# Mutating an antibody Fv against a Lachnospiraceae acyltransferase

The target, an acyltransferase from Lachnospiraceae: MTTGPCYIKIIENAKCRIGDKVFMNHNCSITCAKEITIGGNCNLANNIVIVDHDHNIGDTGVVAGLNSKLIYIGNNVWIGANVTILKGVIIGDDAIVAAGAVVRQDIPNCEIWGGVPARKICKLGERYVN

The starting heavy and light chains, each numbered sequentially: VH: EVQLQESGPSLVKPSQTLSLTCSVTGDSISDDSLSWIRKFPGNKLEYMGYIDQNGNTYYHPSLKSRISITRDTSKNQHYLQLSSVTTEDTATYYCANENMSYWGEGTLVTVSA VL: DIVLTQSPATLSVTPGDSVSLSCRASQSVRNSLHWYQQKSHESPRLLIKYAKFLASGIPSRFSGSGSGTDFTLSINSVETEDFGMYFCQQSDSNPYTFGGGTKLEIK

The two are predicted to dock like this:
């Protein structure tokens, strides 16, 4: 389900899978050159960018070809507005990504991450232990 | 890319405090969360705890009364202290980044009279 | 604490064989199960993250499967550099825990 226009581009034989009960707000952009999976019950706020590749860099700048690594987003993930998810990232179940983050590392289950680049803010339930 | 190196004494006497340093070098994630793990004789691995980028710590419940994990972000160093050691604390000690994709070389610490 | 039980404890094989190593968790760890290799005199090396995703630089002859409580590491056509210890580790719940390991050795 989406509340407005979203852009999904799949290059050649790339695979993009979106699970059940995924909500996407407007202006989300998914560009898939290898493989992007989004699990069920995820909530994606507006202006999210998910890209599983970047261009190769040669001695004089950008050159032909793509450097692609799959992206996997688990179940029940909340992704805040204006988040960018970069190639190779694995986001665990029940994770929360704060608005404006640039995610270039894996996010474990049940953790809140934010910032540029995204870093751990806390793990859900840890306040209860200490 | 990221390099981790443990340092400290290789021999510690019982009842003393074991103190180790983890030095982190490399590109972009050198001051992220850091974990301490130890490997006992017999290949048993134990996760000891971590410190995150905000200075918050988690300690294994069995070690909580004896362990301290701290850091100095200006030196890119993390520290492990384990007080009141016994011969059962003899192990190879490792530091690793939070997702344990990069590990230090490990340092053997022997607790012996 | 979540107990991870690895089997077999030792697996003797000839290079070229294909093998499977088992890790069973005492309760569900969802997909938060990771596999490490440790060769003699080396540090652990991450092989598989989140049950099935290859870590950077790991050969495609390694693969992982499973979820919940039952997990498998597979090595298709074992090479001589693959001999050593293999550990599973869960990051679903604190404290993180490791399995007891499987030794892969030459027959």
């Amino acid at each position: 389900m989406t509340t407005g226009p979203c852009y999904i581009k799949i290059i050649e034989n790339a695979k993009c899978r979106i699970g059940d009960k995924v909500f996407m707000n407007h202006n989300c952009s998914i560009t898939c050159a290898k493989e992007i999976t989004i699990g069920g019950n995820c909530n994606l706020a507006n202006n999210i960018v998910i890209v599983d590749h970047d261009h190769n860099i040669g001695d004089t700048g950008v050159v032909a070809g793509l450097n692609s690594k799959l992206i996997y987003i688990g179940n029940n993930v909340w992704i805040g507005a204006n988040v960018t998810i970069l190639k190779g990232v694995i986001i665990g179940d029940d994770a929360i990504v704060a608005a404006g983050a640039v995610v270039r590392q894996d996010i474990p289950n049940c953790e809140i991450w934010g910032g540029v680049p995204a870093r751990k803010i806390c793990k859900l339930g840890e306040r209860y232990v200490n | 890319e990221v390099q981790l190196q443990e340092s400290g004494p290789s021999l510690v006497k019982p009842s003393q405090t074991l103190s180790l340093t983890c030095s982190v070098t490399g590109d972009s994630i050198s001051d992220d969360s850091l974990s301490w793990i130890r490997k006992f004789p017999g290949n048993k691995l134990e996760y000891m705890g971590y410190i995150d980028q905000n200075g918050n710590t988690y300690y294994h419940p069995s070690l909580k009364s004896r362990i301290s994990i701290t850091r100095d972000t200006s030196k890119n160093q993390h520290y492990l202290q384990l007080s009141s050691v016994t011969t059962e604390d003899t192990a190879t000690y490792y530091c690793a980044n939070e997702n344990m994709s990069y590990w230090g070389e490990g340092t053997l610490v022997t607790v012996s009279a | 604490d979540i107990v991870l039980t690895q089997s077999p404890a030792t697996l003797s094989v000839t290079p070229g064989d294909s093998v499977s190593l088992s890790c069973r968790a005492s309760q569900s760890v969802r997909n938060s199960l990771h596999w490490y290799q440790q060769k003699s005199h080396e540090s652990p090396r991450l092989l598989i993250k989140y049950a099935k995703f290859l870590a950077s630089g790991i050969p495609s002859r390694f693969s992982g499967s499973g979820s919940g409580t039952d997990f498998t590491l597979s090595i298709n056509s074992v090479e001589t550099e693959d001999f050593g210890m293999y550990f599973c580790q869960q990051s679903d719940s604190n404290p993180y825990t490791f399995g007891g390991g499987t030794k892969l050795e030459i027959k």

All structures and binding effects here are model predictions, and experiments might show otherwise.

## Light R30H and light F53L

In silico, this candidate's affinity falls far below that of the starting design, which remains the working design. Light R30, in CDR-L1, forms a salt bridge with target D94, while light F53, in CDR-L2, rests against target L70, Y72 and I90. The mutant cannot be placed reliably on the target. Either substitution could be responsible, since one removes a dependable positive charge and the other an aromatic ring.

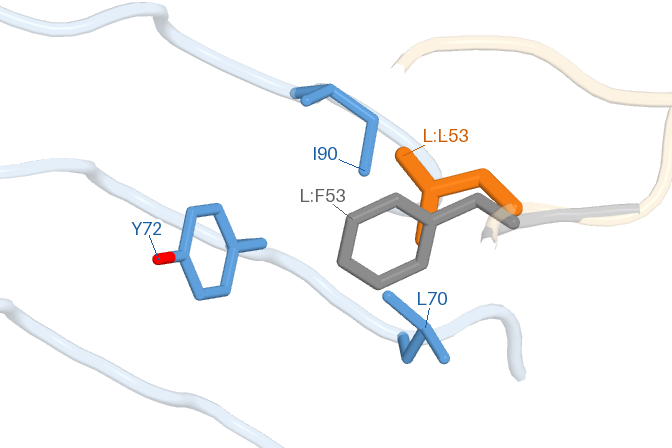
Light F53L, laid onto the earlier design's pose, with the old side chain gray, the new one orange and target L70, Y72 and I90 blue. In every panel, a dashed line is a polar contact in that particular model; the text counts only contacts that most of the models share.

## Heavy Q53H

For the heavy Q53H candidate, predicted affinity improves, making it the working design. In CDR-H2, histidine does what glutamine did: it lies against target R119 and K120 and hydrogen-bonds to the K120 backbone. The contacts therefore do not explain the gain, though a rigid ring may sit better against those long side chains.

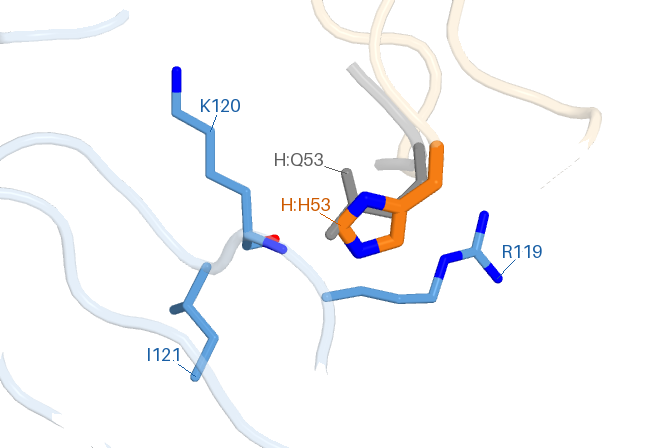
Heavy Q53H with target R119, K120 and I121.

## Light N94D

This mutation leaves predicted binding essentially as it was, and is not kept. Light N94, in CDR-L3, only grazes target E126, and aspartate loses even that, perhaps through charge repulsion. Elsewhere, heavy I29 settles against target R104 and light D92 gains a backbone hydrogen bond to target K123, without net benefit.

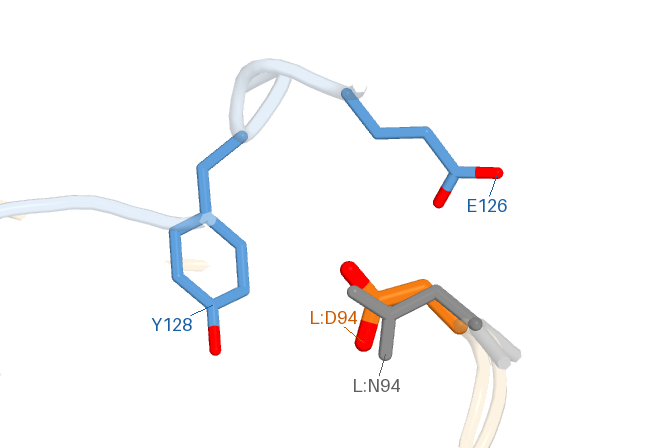
Light N94D with target E126 and Y128.

## Light N94L

Our model estimates that light N94L makes little difference to binding, so the working design stands. Leucine brushes target E126 just as asparagine does. With polar, acidic and hydrophobic residues all faring alike, this position probably contributes little.

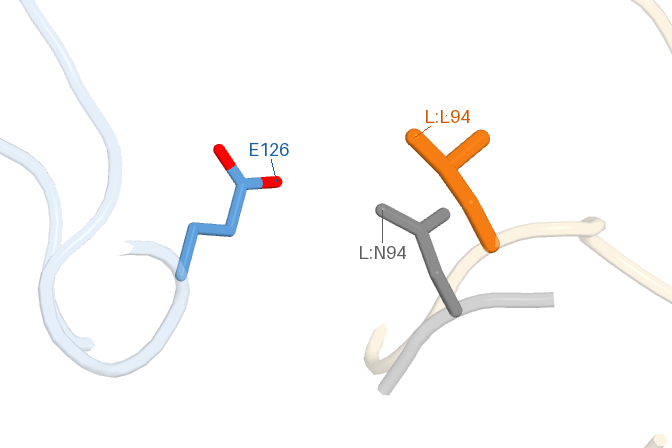
Light N94L with target E126.

## Heavy S28D and light S32N

These mutations yield a binder predicted to grip less firmly than the working design, and both are dropped. Heavy position 28, in CDR-H1, makes no lasting contact as serine or aspartate. In CDR-L1, light S32 hydrogen-bonds to target N109, and asparagine keeps that bond while pressing more closely against it. The contacts reveal no loss; crowding at light 32 or the added heavy-chain charge could be the cost.

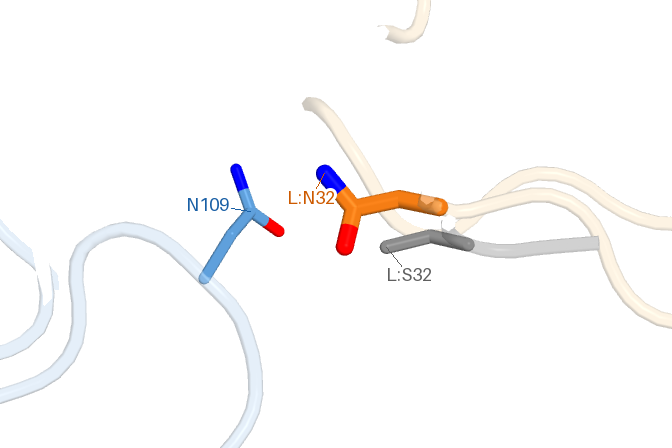
Light S32N with target N109.

## Light F53L

The prediction for light F53L alone is a large setback, and phenylalanine stays. Its ring covers target L70, Y72 and I90, whereas leucine leaves the complex without a trustworthy pose. Leucine is hydrophobic too, so the patch seems to need a broad, flat surface. This mutation could account for the first candidate's result by itself, leaving the effect of light R30H unknown.

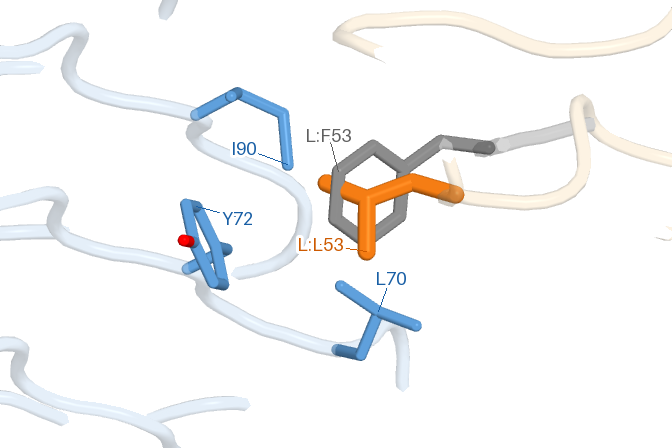
Light F53L with target L70, Y72 and I90.

## Light S32A

In silico, this candidate's affinity is on par with the working design, which keeps its serine. Alanine gives up the hydrogen bond to target N109 and only skims that residue. The bond is apparently worth little, as often happens when water can replace a polar partner.

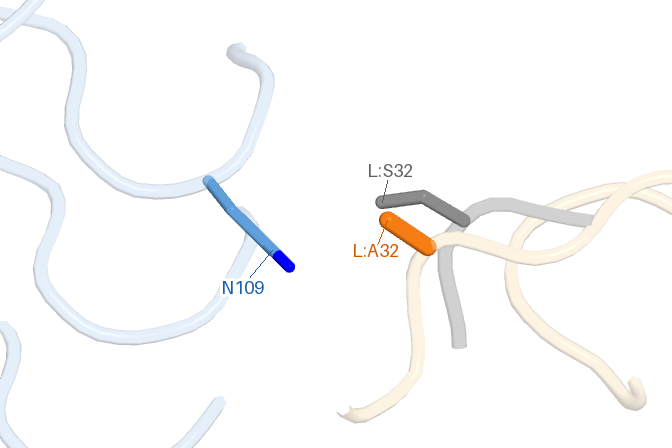
Light S32A with target N109.

## Heavy I29L and light F53M

For this pair, predicted affinity declines sharply, and neither is kept. Heavy I29, in CDR-H1, has only a glancing contact with target R104, while light F53 covers the L70, Y72 and I90 patch. No reliable binding arrangement emerges for the mutant. Flexible methionine is the likelier cause, given what leucine does at light 53, but heavy I29L is not tested alone.

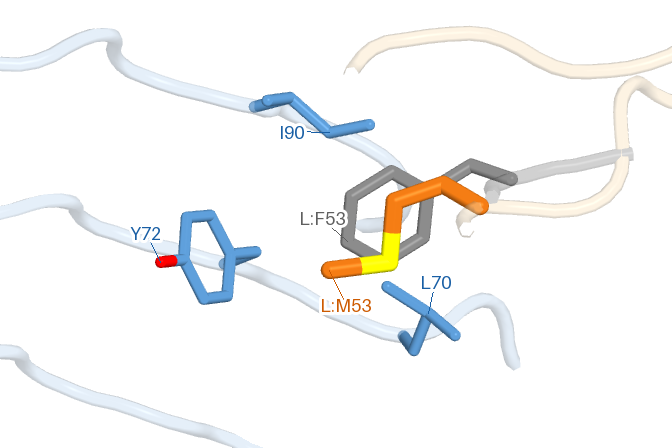
Light F53M with target L70, Y72 and I90.

## Light Y50N

This mutation reduces predicted binding, so tyrosine remains. Light Y50, in CDR-L2, lies across target I90 and D106, but asparagine reaches only I90. The smaller, polar side chain probably buries less of this surface.

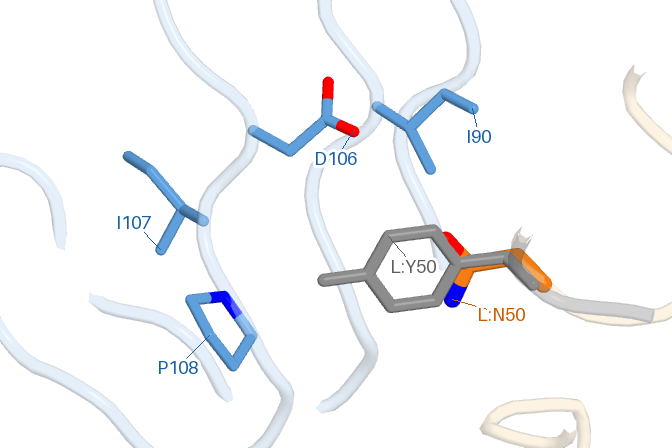
Light Y50N with target I90, D106, I107 and P108.

## Heavy S28Y and light Y50F

Our model estimates that this pair leaves binding about the same, and the working design is unchanged. Heavy 28 still does not engage the target. Phenylalanine at light 50 retains the contacts with target I90 and D106 and also meets P108, while light N94 now leans against target E126. Beside the asparagine result, this suggests that the ring at light 50 matters more than its hydroxyl.

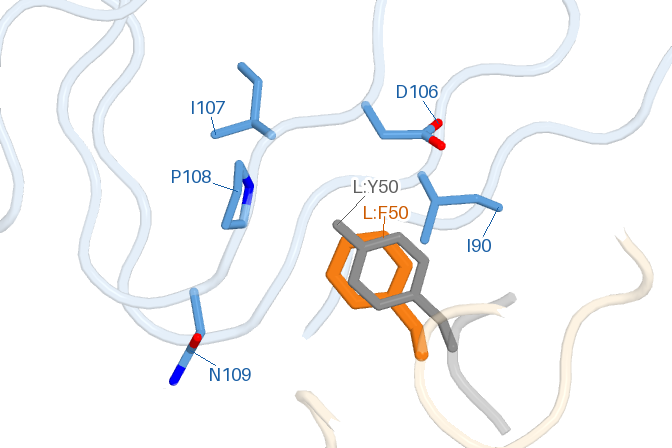
Light Y50F with target I90, D106, I107, P108 and N109.

## Light S32R

Light S32R yields a binder expected to hold the target far less firmly, and it is discarded. Serine's hydrogen bond to target N109 gives way to a complex with no dependable pose. Losing that bond is an unlikely cause, because alanine loses it harmlessly. Limited space better fits the series: serine and alanine are tolerated, the asparagine candidate fares worse, and arginine much worse.

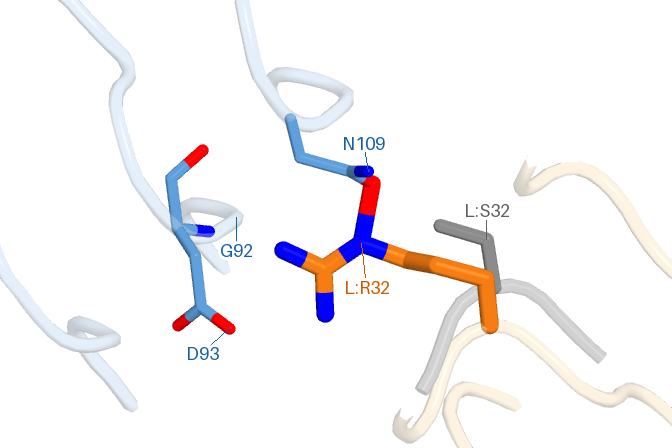
Light S32R with target G92, D93 and N109.

## Heavy N56R and heavy N99H

The prediction for this pair is an improvement, and both enter the working design alongside heavy H53. Neither asparagine has a persistent target contact. In CDR-H2, heavy R56 now hydrogen-bonds to the target's I121 backbone and lies against Y128. In CDR-H3, heavy H99 hydrogen-bonds to target Q105 and the D106 backbone, and nestles against D106 and W113. Both larger side chains seem to bridge gaps that asparagine cannot, so the credit cannot be divided.

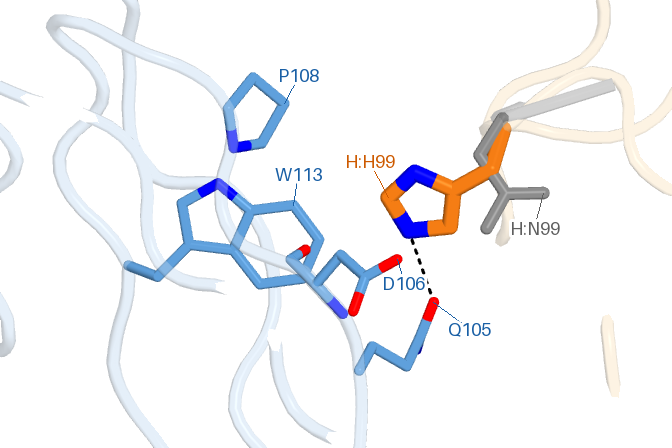
Heavy N99H with target Q105, D106, P108 and W113.

## Heavy Y58L and heavy H99I

In silico, this candidate's affinity declines relative to the working design, so neither mutation carries forward. Heavy 58, in CDR-H2, goes from no stable contact to grazing target E126. Isoleucine at heavy 99 loses histidine's hold on target Q105, D106 and W113, and neighbouring heavy E98 also leaves W113. These losses are the probable cause, as isoleucine has neither a ring nor side-chain hydrogen-bonding groups, although heavy Y58L may contribute.

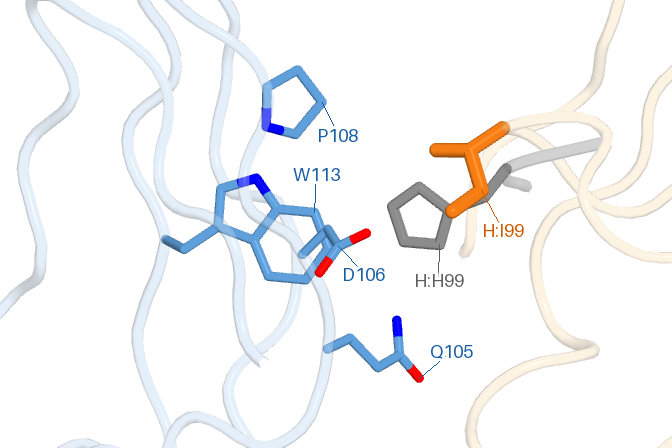
Heavy H99I with target Q105, D106, P108 and W113.

## Light D92E

For the light D92E candidate, predicted affinity improves, and it becomes the working design. In CDR-L3, aspartate only brushes target N109 and K123, whereas glutamate comes with a backbone hydrogen bond to K123. Elsewhere, heavy D32 gains a hydrogen bond to target Q105 as heavy H99 loses its own, light R30 meets target N109, and light Y50 leaves target P108. The benefit may come from this small resettling of the interface, since no new salt bridge appears.

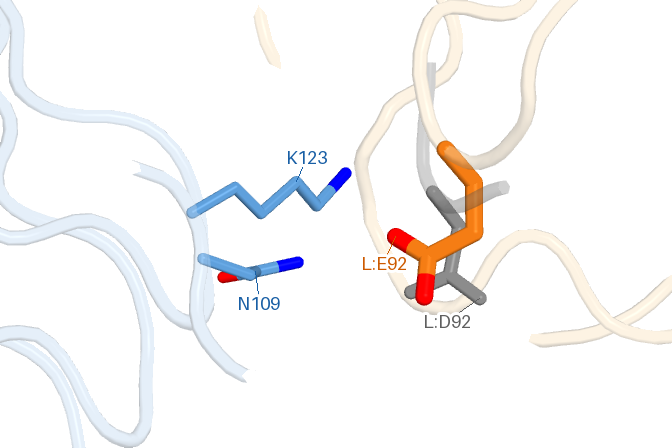
Light D92E with target N109 and K123.

## Heavy T57V and heavy H99V

Together these mutations reduce predicted binding, and both are set aside. Heavy 57, in CDR-H2, stays clear of the target as threonine or valine. Valine at heavy 99 forfeits histidine's hydrogen bond to the target D106 backbone and its contacts with D106, P108 and W113. Heavy D32 also loses target Q105, and heavy E98 loses W113. The resemblance to the isoleucine candidate points to heavy 99, though neither substitution is tested alone.

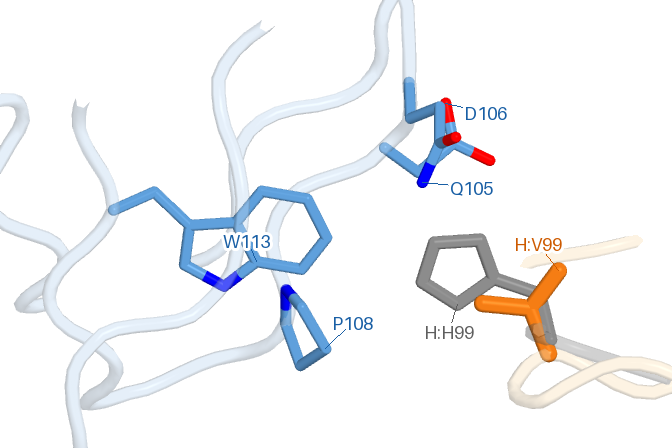
Heavy H99V with target Q105, D106, P108 and W113.

## The resulting design

The best design carries heavy Q53H, N56R and N99H with light D92E. It is predicted to bind far better than the starting design, with moderate confidence in the modelled interface.

Its sequences are: VH: EVQLQESGPSLVKPSQTLSLTCSVTGDSISDDSLSWIRKFPGNKLEYMGYIDHNGRTYYHPSLKSRISITRDTSKNQHYLQLSSVTTEDTATYYCANEHMSYWGEGTLVTVSA VL: DIVLTQSPATLSVTPGDSVSLSCRASQSVRNSLHWYQQKSHESPRLLIKYAKFLASGIPSRFSGSGSGTDFTLSINSVETEDFGMYFCQQSESNPYTFGGGTKLEIK

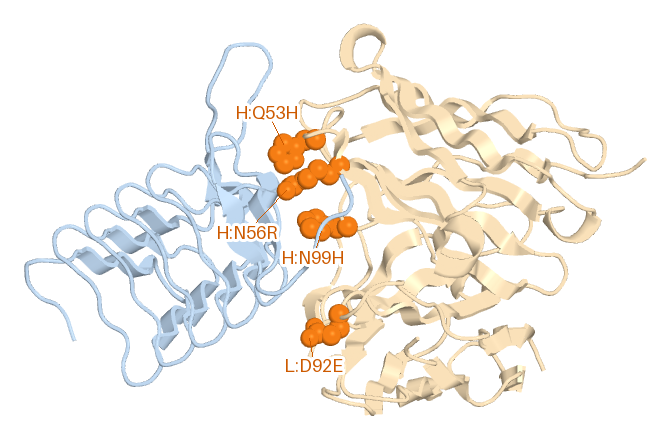
The whole final complex, with the target pale blue, the binder pale orange and side chains that differ from the start as orange spheres.

## What this target wants from a binder

The predictions favor aromatic rings in CDR-L2: phenylalanine at light 53 over target L70, Y72 and I90, and tyrosine or phenylalanine at light 50 against I90 and D106. They also favor histidine at heavy 53 beside target R119 and K120, and glutamate at light 92 near K123. Heavy R56 and H99 are favored as a pair, reaching target I121 and Y128, and D106, P108 and W113, respectively.

Salt bridges join heavy D32 to target R119, light R30 to D94 and light K49 to D106, though their individual worth is untested. Light 94 appears tolerant, and light 32 seems to need a small residue.

The predictions argue against aliphatic replacements at light 53, asparagine at light 50, bulk at light 32 and, less certainly, branched hydrophobic residues at heavy 99.